# Shaping an antibody against the Rubisco small subunit

The target is the small subunit of ribulose bisphosphate carboxylase (Rubisco), the carbon-fixing enzyme, from *Cyanidioschyzon merolae*. The site combines a largely hydrophobic loop with the face of a neighbouring helix.

Target sequence: MRVTQGTFCYLPDLTDEQIRKQIQYAINQGWAVSVEYTDDPHPRNSYWEMWGLPLFDVKDPATIMFEVQECRKQFPNHYIKVLAFNSTKGIESTALSFIVNRPANEPGFVLRRIESNDRVQRYQIHSYATEKPEGSRY

Starting antibody Fv: VH: QVQLVQSGAEVKKPGASVKVSCKAFGYTFTDYTIHWVRQAPGQGLEWVGWIYPKIGNTRYAQKFQGRVTMTRDTSISTAYMELSRLRSDDTAVYYCARNLGYDSNTAIAYWGQGTMVTVSS VL: DIQMTQSPSSVSASVGDRVTIACQASQSIYIYLNWYQQRPGKAPQLLIYKISTLQSGVPSRFSGSGSGTDFTLTINSLQPEDFATYYCQQGSIVTSTFGGGTKLEIK

Predicted complex (target, then binder):
Amino acid sequence: MRVTQGTFCYLPDLTDEQIRKQIQYAINQGWAVSVEYTDDPHPRNSYWEMWGLPLFDVKDPATIMFEVQECRKQFPNHYIKVLAFNSTKGIESTALSFIVNRPANEPGFVLRRIESNDRVQRYQIHSYATEKPEGSRY
Amino acid sequence: QVQLVQSGAEVKKPGASVKVSCKAFGYTFTDYTIHWVRQAPGQGLEWVGWIYPKIGNTRYAQKFQGRVTMTRDTSISTAYMELSRLRSDDTAVYYCARNLGYDSNTAIAYWGQGTMVTVSS
Amino acid sequence: DIQMTQSPSSVSASVGDRVTIACQASQSIYIYLNWYQQRPGKAPQLLIYKISTLQSGVPSRFSGSGSGTDFTLTINSLQPEDFATYYCQQGSIVTSTFGGGTKLEIK
Repeated sequence: MRVTQGTFCYLPDLTDEQIRKQIQYAINQGWAVSVEYTDDPHPRNSYWEMWGLPLFDVKDPATIMFEVQECRKQFPNHYIKVLAFNSTKGIESTALSFIVNRPANEPGFVLRRIESNDRVQRYQIHSYATEKPEGSRY
Repeated sequence: QVQLVQSGAEVKKPGASVKVSCKAFGYTFTDYTIHWVRQAPGQGLEWVGWIYPKIGNTRYAQKFQGRVTMTRDTSISTAYMELSRLRSDDTAVYYCARNLGYDSNTAIAYWGQGTMVTVSS
Repeated sequence: DIQMTQSPSSVSASVGDRVTIACQASQSIYIYLNWYQQRPGKAPQLLIYKISTLQSGVPSRFSGSGSGTDFTLTINSLQPEDFATYYCQQGSIVTSTFGGGTKLEIK
């Protein structure tokens, strides 16, 4: 079964077994697979750092799981995701994407109140995923 | 037929910079990684870094961090390596090379002819 | 960066001999172990990738084996054209490192 989730998913984390099954699904589709990480999980963050090169023509989920584990070792306090995409003729639309690591202590997201002209109040989402919260909302 | 053609030999003084070019032929330049590897006279191979031309992202060996910059121009299928603050121990043949491809993303299969860079006072 | 230690640094052998070259990584490198041959004055050539897969055109007398941190290249029945320097390489998707090389001299 295909699973796609964003950085703000509040469902239980995928186990390594579930992650492997998702990777196997992507391999069966012939998709390229990439590992990315960030310290800013804000949904408008469209720029995640690449862990390394995309993996094309992967035959064994263990190859991807190895890279996930190495990325976790180096960036244990970052969000890490796996993406799969169709690389045919340079087409790079994401076919699936899911989180494989969350910081041990996620400070969550805070709505910050912003005042504007005419007394209209607006809100922004702020995240501090890489900082340990002190008295912050979960 | 995959071919990588490098710019010609360079002689530089210590403290200068050198920029070596690597023009790719016979394949889709943006679909494969270009590695740079050097070899000092009589010595072994030393990996300098890679560039992925589709995005332009790079990774460098720790030894070269801060002194090397790898770039590319996808319109002319050319990769570049620039090494700054040259020292005499940077004297080497510098190779560009392409990864094997789909069945091995990390093996380096196709090598340029090499560019001799000599650093002397 | 991962360190790759290659031994011996040189070996002398006769045509027809079997030669084994060892390569050790400072940490597990999974399947990312490749072997190269470099003849004097030439660019390196890929021999073996992913530990044991022969590159196209490489004679079957070459073989690779190993896992984790310990890897070997074996040349069965040496031929005169096998006189060269051999390098192992850790080639992950993130970084790469070469071994120090093994010069094979044939009498």

All structures and binding changes here are a model's predictions, not laboratory observations. Numbering is sequential along each chain. Antibody residues are marked VH or VL, and unmarked residues belong to the target. Each design is built from and compared with the reference, the best so far, initially the starting Fv.

## VH lysine 54 to histidine

VH Lys54, in CDR-H2, only grazes the target's Gly90. Would histidine serve better?

The predicted effect is negative. VH His54 hydrogen-bonds to Glu92 and polar contacts appear elsewhere, but VH Arg59 loses its hydrogen bonds to the backbone of Met50 and Trp51. That loss may outweigh the gains.

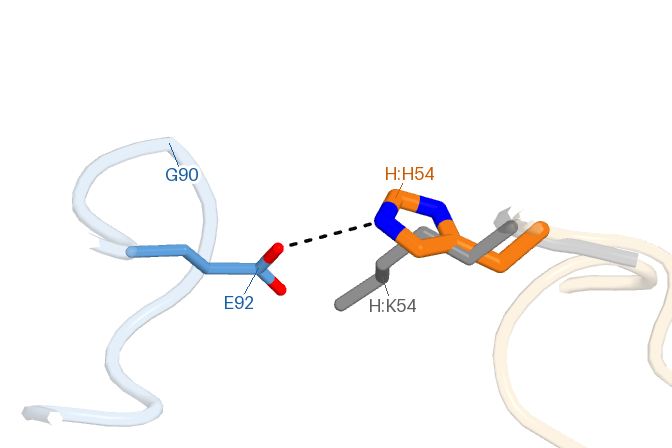
VH lysine 54 to histidine beside Gly90 and Glu92, with the old side chain gray, the new one orange and target residues blue. Only one of the repeated predictions is pictured each time, with dashes for its possible hydrogen bonds; the description keeps to bonds found in a majority of the models.

## VH tryptophan 50 to valine, tyrosine 52 to leucine and tyrosine 102 to aspartate

VH Trp50 and VH Tyr52 rest against Leu53, the latter also against Pro54, while VH Tyr102 meets Asp57. Can smaller residues replace these rings?

By the model, this design is far less likely to bind, and it cannot be placed reliably on the target. Uncovering Leu53 or bringing a negative charge near Asp57 could each contribute.

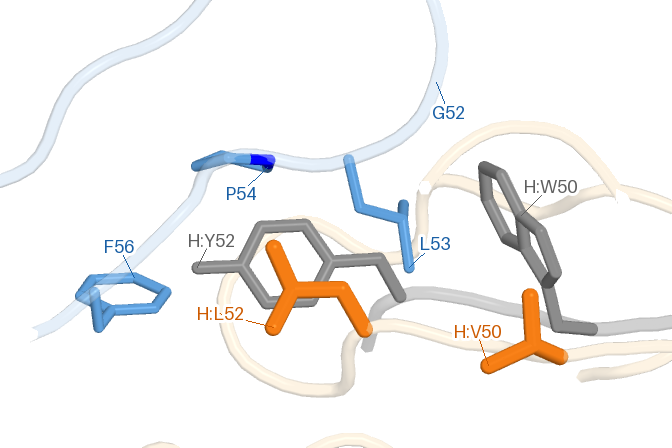
VH tryptophan 50 to valine and tyrosine 52 to leucine, near Leu53 and Pro54.

## VH tyrosine 102 to arginine

What if only VH Tyr102, the CDR-H3 residue lying against Asp57, changes, this time to arginine?

The modelled interface improves slightly, making this the reference. VH Arg102 leans on Phe56. Its positive charge may suit the nearby Asp57, although no salt bridge appears in this design.

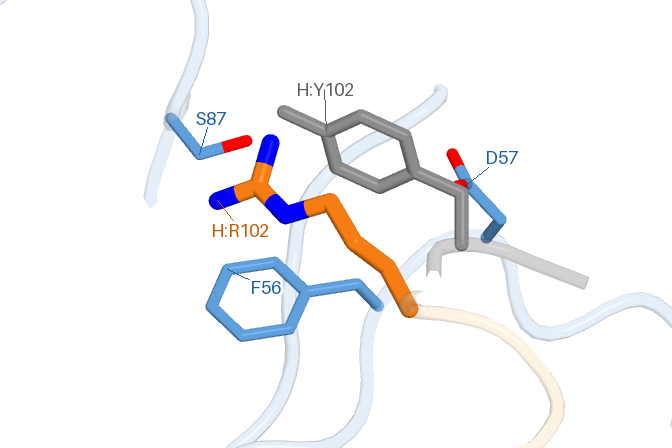
VH tyrosine 102 to arginine, with Phe56, Asp57 and Ser87.

## VH asparagine 105 to serine

Further along CDR-H3, VH Asn105 just brushes Leu55. Does serine make a difference?

Predicted binding is essentially unchanged, so the reference stays. VH Ser105 skims Leu53, VH Asp103 gains contact with Asp57, and VH Tyr52 leaves Pro54. Neither small polar residue seems to contribute much.

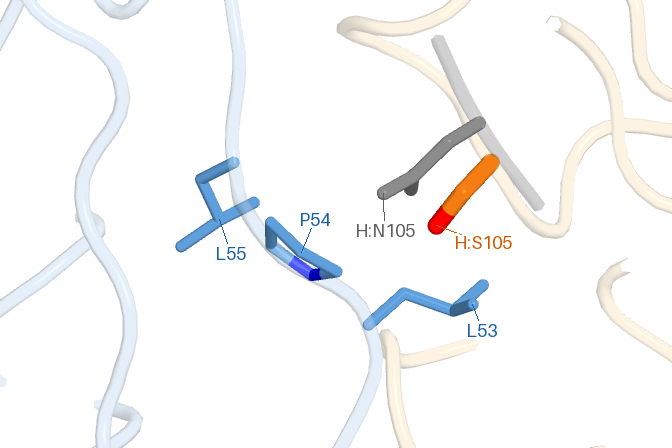
VH asparagine 105 to serine, with Leu53, Pro54 and Leu55.

## VH serine 104 to proline, VH alanine 107 to glycine and VL isoleucine 93 to proline

VH Ser104 and VH Ala107 have no lasting contact with the target. VL Ile93, in CDR-L3, touches Gly52, Leu53, Leu55 and Glu67, and shares a backbone hydrogen bond with Leu53. What do two prolines and a glycine do here?

Together they are expected to enhance affinity, and all three enter the reference. VH Pro104 settles against Leu53 and Leu55, VH Arg102 forms a salt bridge with Asp57, and VH Gly107 stays off the target. VL Pro93 keeps the backbone bond and touches Leu55 and Glu67. Proline rings may stiffen the loops while offering nonpolar surface, but this design cannot apportion the credit.

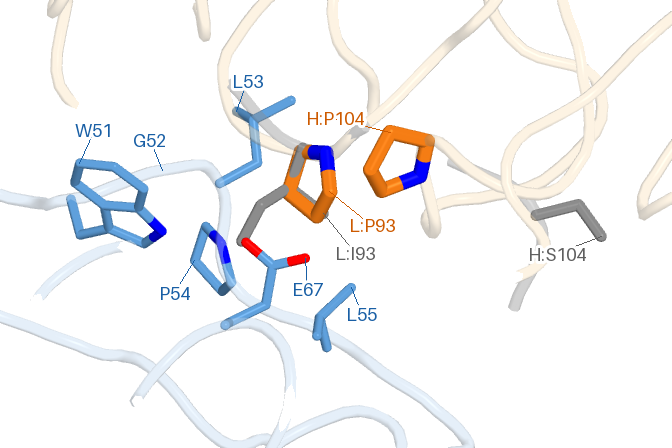
VL isoleucine 93 to proline and VH serine 104 to proline, around Leu53, Leu55 and Glu67.

## VL proline 93 to methionine

VL Pro93 sits against Leu55 and Glu67. How does a long, flexible methionine compare?

The modelled interface deteriorates. VL Met93 preserves those contacts and the backbone bond, and also reaches Trp51 and Gly52. Fitting and ordering the longer chain may cost more than the extra contact returns.

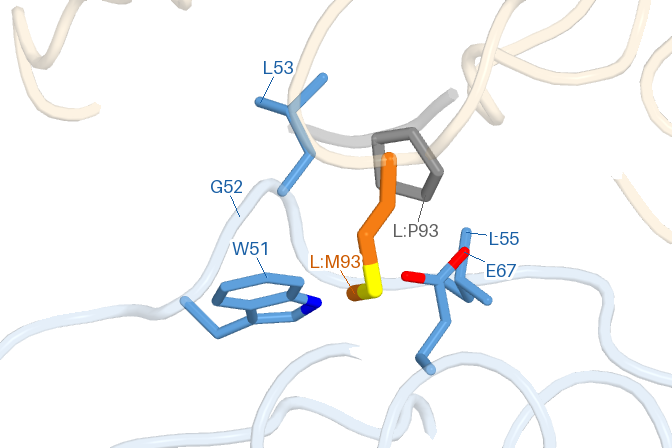
VL proline 93 to methionine, with Trp51, Gly52, Leu55 and Glu67.

## VL proline 93 to isoleucine

What happens if VL Pro93, beside Leu55 and Glu67, reverts to isoleucine?

The predicted effect is about neutral, and proline is retained. VL Ile93 adds contact with Gly52 and Leu53, while VH Arg59 loses its bonds to the target backbone and VH Pro104 leaves Leu55. The tie suggests that the earlier triple mutation owes its gain mainly to one or both VH changes.

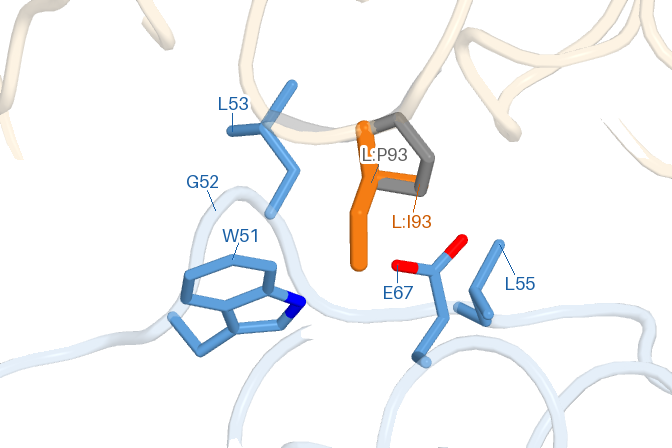
VL proline 93 to isoleucine, with Gly52, Leu53, Leu55 and Glu67.

## VH arginine 102 to leucine, aspartate 103 to tyrosine and proline 104 to isoleucine

VH Arg102 engages Phe56 and Asp57, VH Asp103 touches Leu55 and bonds to the Phe56 backbone, and VH Pro104 covers Leu53 and Leu55. Would a more hydrophobic stretch suit this loop?

It is expected to reduce affinity sharply. The new residues touch Phe56, Leu55 and Leu53 respectively, but the salt bridge and hydrogen bond vanish. Those losses, perhaps with the loss of proline's rigidity, are the likely cause.

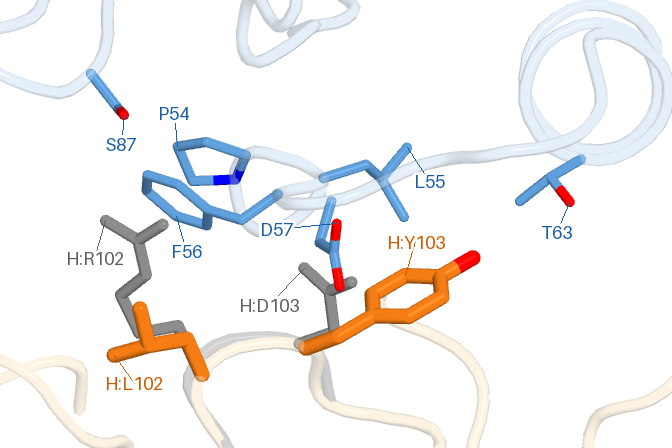
VH arginine 102 to leucine and aspartate 103 to tyrosine, near Leu55, Phe56 and Asp57.

## VH threonine 33 to leucine

VH Thr33, in CDR-H1, adjoins Leu53. Is another leucine a better partner?

The model makes this design less likely to bind. VH Leu33 still meets Leu53, and elsewhere VL Gln27 loses a hydrogen bond to Glu70. Crowding is possible, but the contacts give no clear explanation.

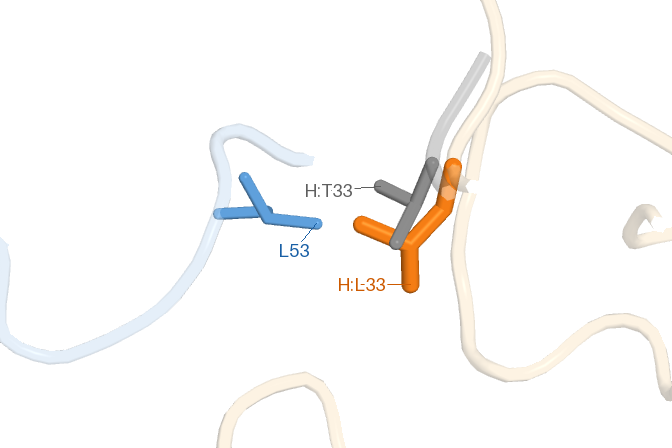
VH threonine 33 to leucine, beside Leu53.

## VH asparagine 105 to phenylalanine

In the current reference, VH Asn105 makes no consistent target contact. What comes of putting phenylalanine there?

The predicted effect is positive, and this design becomes the reference. VH Phe105 lies against Leu55. A large nonpolar ring probably buries surface that asparagine and serine leave exposed.

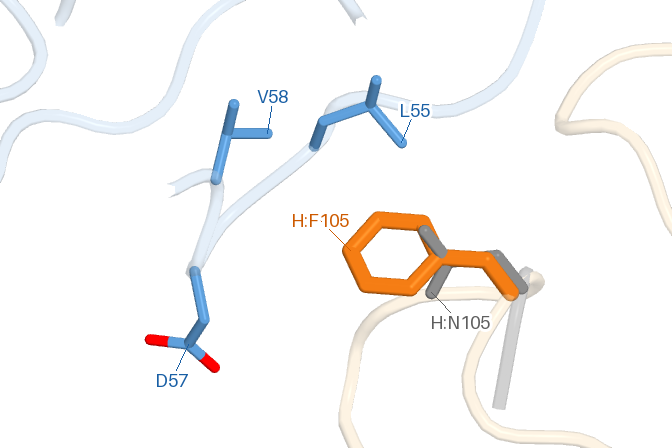
VH asparagine 105 to phenylalanine, with Leu55, Asp57 and Val58.

## VL proline 93 to tyrosine

VL Pro93 also borders Leu55, along with Glu67. Does an aromatic tyrosine suit this side?

The modelled interface deteriorates badly. VL Tyr93 spreads onto Trp51, Gly52 and Leu53, while VL Tyr30 loses its hydrogen bond to the Thr63 side chain. As with methionine, excess bulk may disturb the surrounding fit.

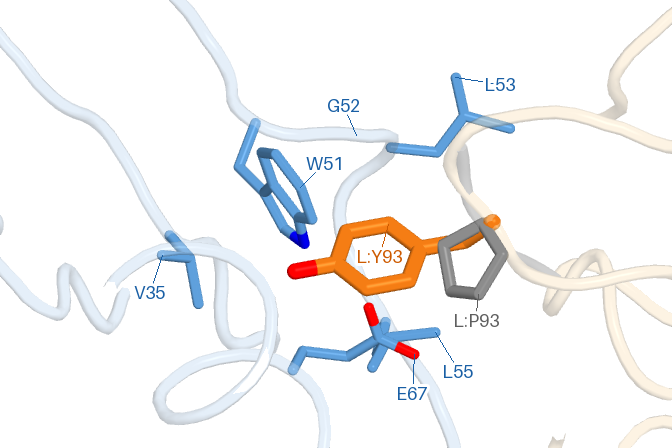
VL proline 93 to tyrosine, with Trp51, Leu53, Leu55 and Glu67.

## VH aspartate 103 to serine

VH Asp103 touches Leu55 and Phe56 and bonds to the backbone of Phe56 and Asp57, yet sits near Asp57's negative charge. Is neutral serine preferable?

Expected affinity hardly moves, and aspartate stays. VH Ser103 keeps only the Phe56 backbone bond, and VH Arg102 loses its salt bridge. Relief from repulsion may offset the lost contacts.

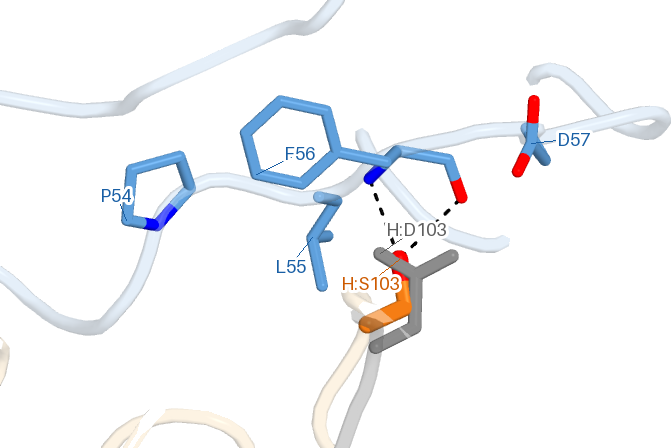
VH aspartate 103 to serine, with Leu55, Phe56 and Asp57.

## VH lysine 54 to glycine, VH isoleucine 108 to leucine and VL proline 93 to threonine

VH Lys54 now forms a salt bridge with Glu92, VH Ile108 has no stable target contact, and VL Pro93 bonds to the Leu53 backbone. How do glycine, leucine and threonine fare in their places?

The predicted effect is strongly negative. Neither new VH residue holds the target, and VH Arg59 loses its bonds to Met50 and Trp51. VL Thr93 hydrogen-bonds to Glu67 but gives up the Leu53 backbone bond. Any of these losses could matter.

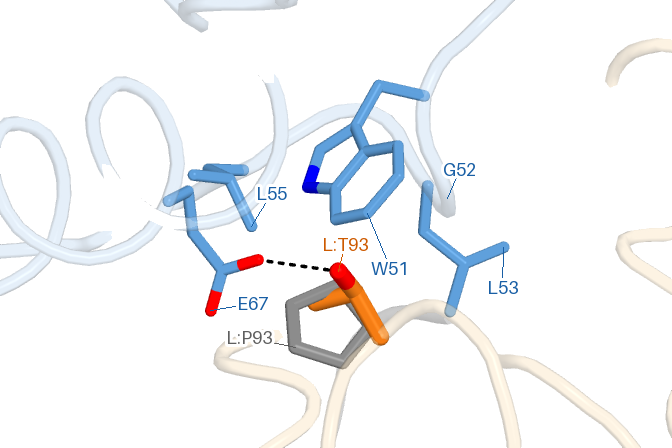
VL proline 93 to threonine, with Gly52, Leu53 and Glu67.

## VL tyrosine 32 to valine

VL Tyr32, in CDR-L1, lies across Phe66 and Glu67 on the helix and hydrogen-bonds to Glu67. Can valine stand in?

By the model, binding becomes much less likely. VL Val32 makes no sustained contact, and CDR-H3 loses its Asp57 salt bridge and Phe56 backbone bond. Valine lacks a hydroxyl and is probably too short to reach the helix.

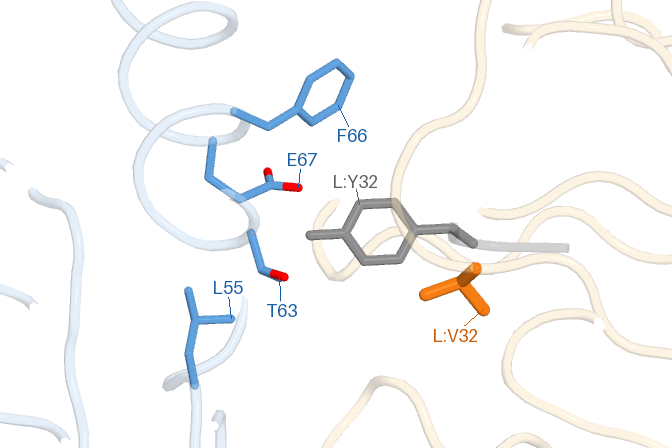
VL tyrosine 32 to valine, with Thr63, Phe66 and Glu67.

## What this target wants

The best design carries VH Arg102, VH Pro104, VH Phe105, VH Gly107 and VL Pro93. By the model, it is far more likely to bind than the start.

Final sequence: VH: QVQLVQSGAEVKKPGASVKVSCKAFGYTFTDYTIHWVRQAPGQGLEWVGWIYPKIGNTRYAQKFQGRVTMTRDTSISTAYMELSRLRSDDTAVYYCARNLGRDPFTGIAYWGQGTMVTVSS VL: DIQMTQSPSSVSASVGDRVTIACQASQSIYIYLNWYQQRPGKAPQLLIYKISTLQSGVPSRFSGSGSGTDFTLTINSLQPEDFATYYCQQGSPVTSTFGGGTKLEIK

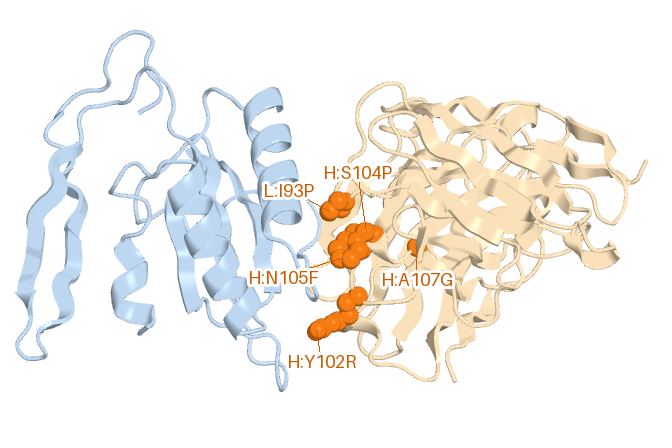
The final complex, with the target pale blue, the antibody pale orange and side chains that differ from the start as orange spheres.

The predictions favor nonpolar cover for the target's Leu53 and Leu55. VH Trp50, VH Tyr52 and the small VH Thr33 surround Leu53, VH Pro104 spans both leucines, and an aromatic ring at VH 105 covers Leu55. On the helix, VL Tyr30 and VL Tyr32 supply rings that can also hydrogen-bond.

The favored designs keep polar contacts around this core: VH Arg59 to the target backbone, VH Lys54 to Glu92 and VH Arg102 to Asp57. VH 103 accepts aspartate or serine. VL 93 does best with a compact nonpolar residue, proline or isoleucine, that preserves the backbone bond to Leu53.

The predictions argue against long or bulky residues at VL 93, leucine at VH 33, shrinking VL Tyr32, stripping several aromatic rings at once, and making the charged part of CDR-H3 hydrophobic.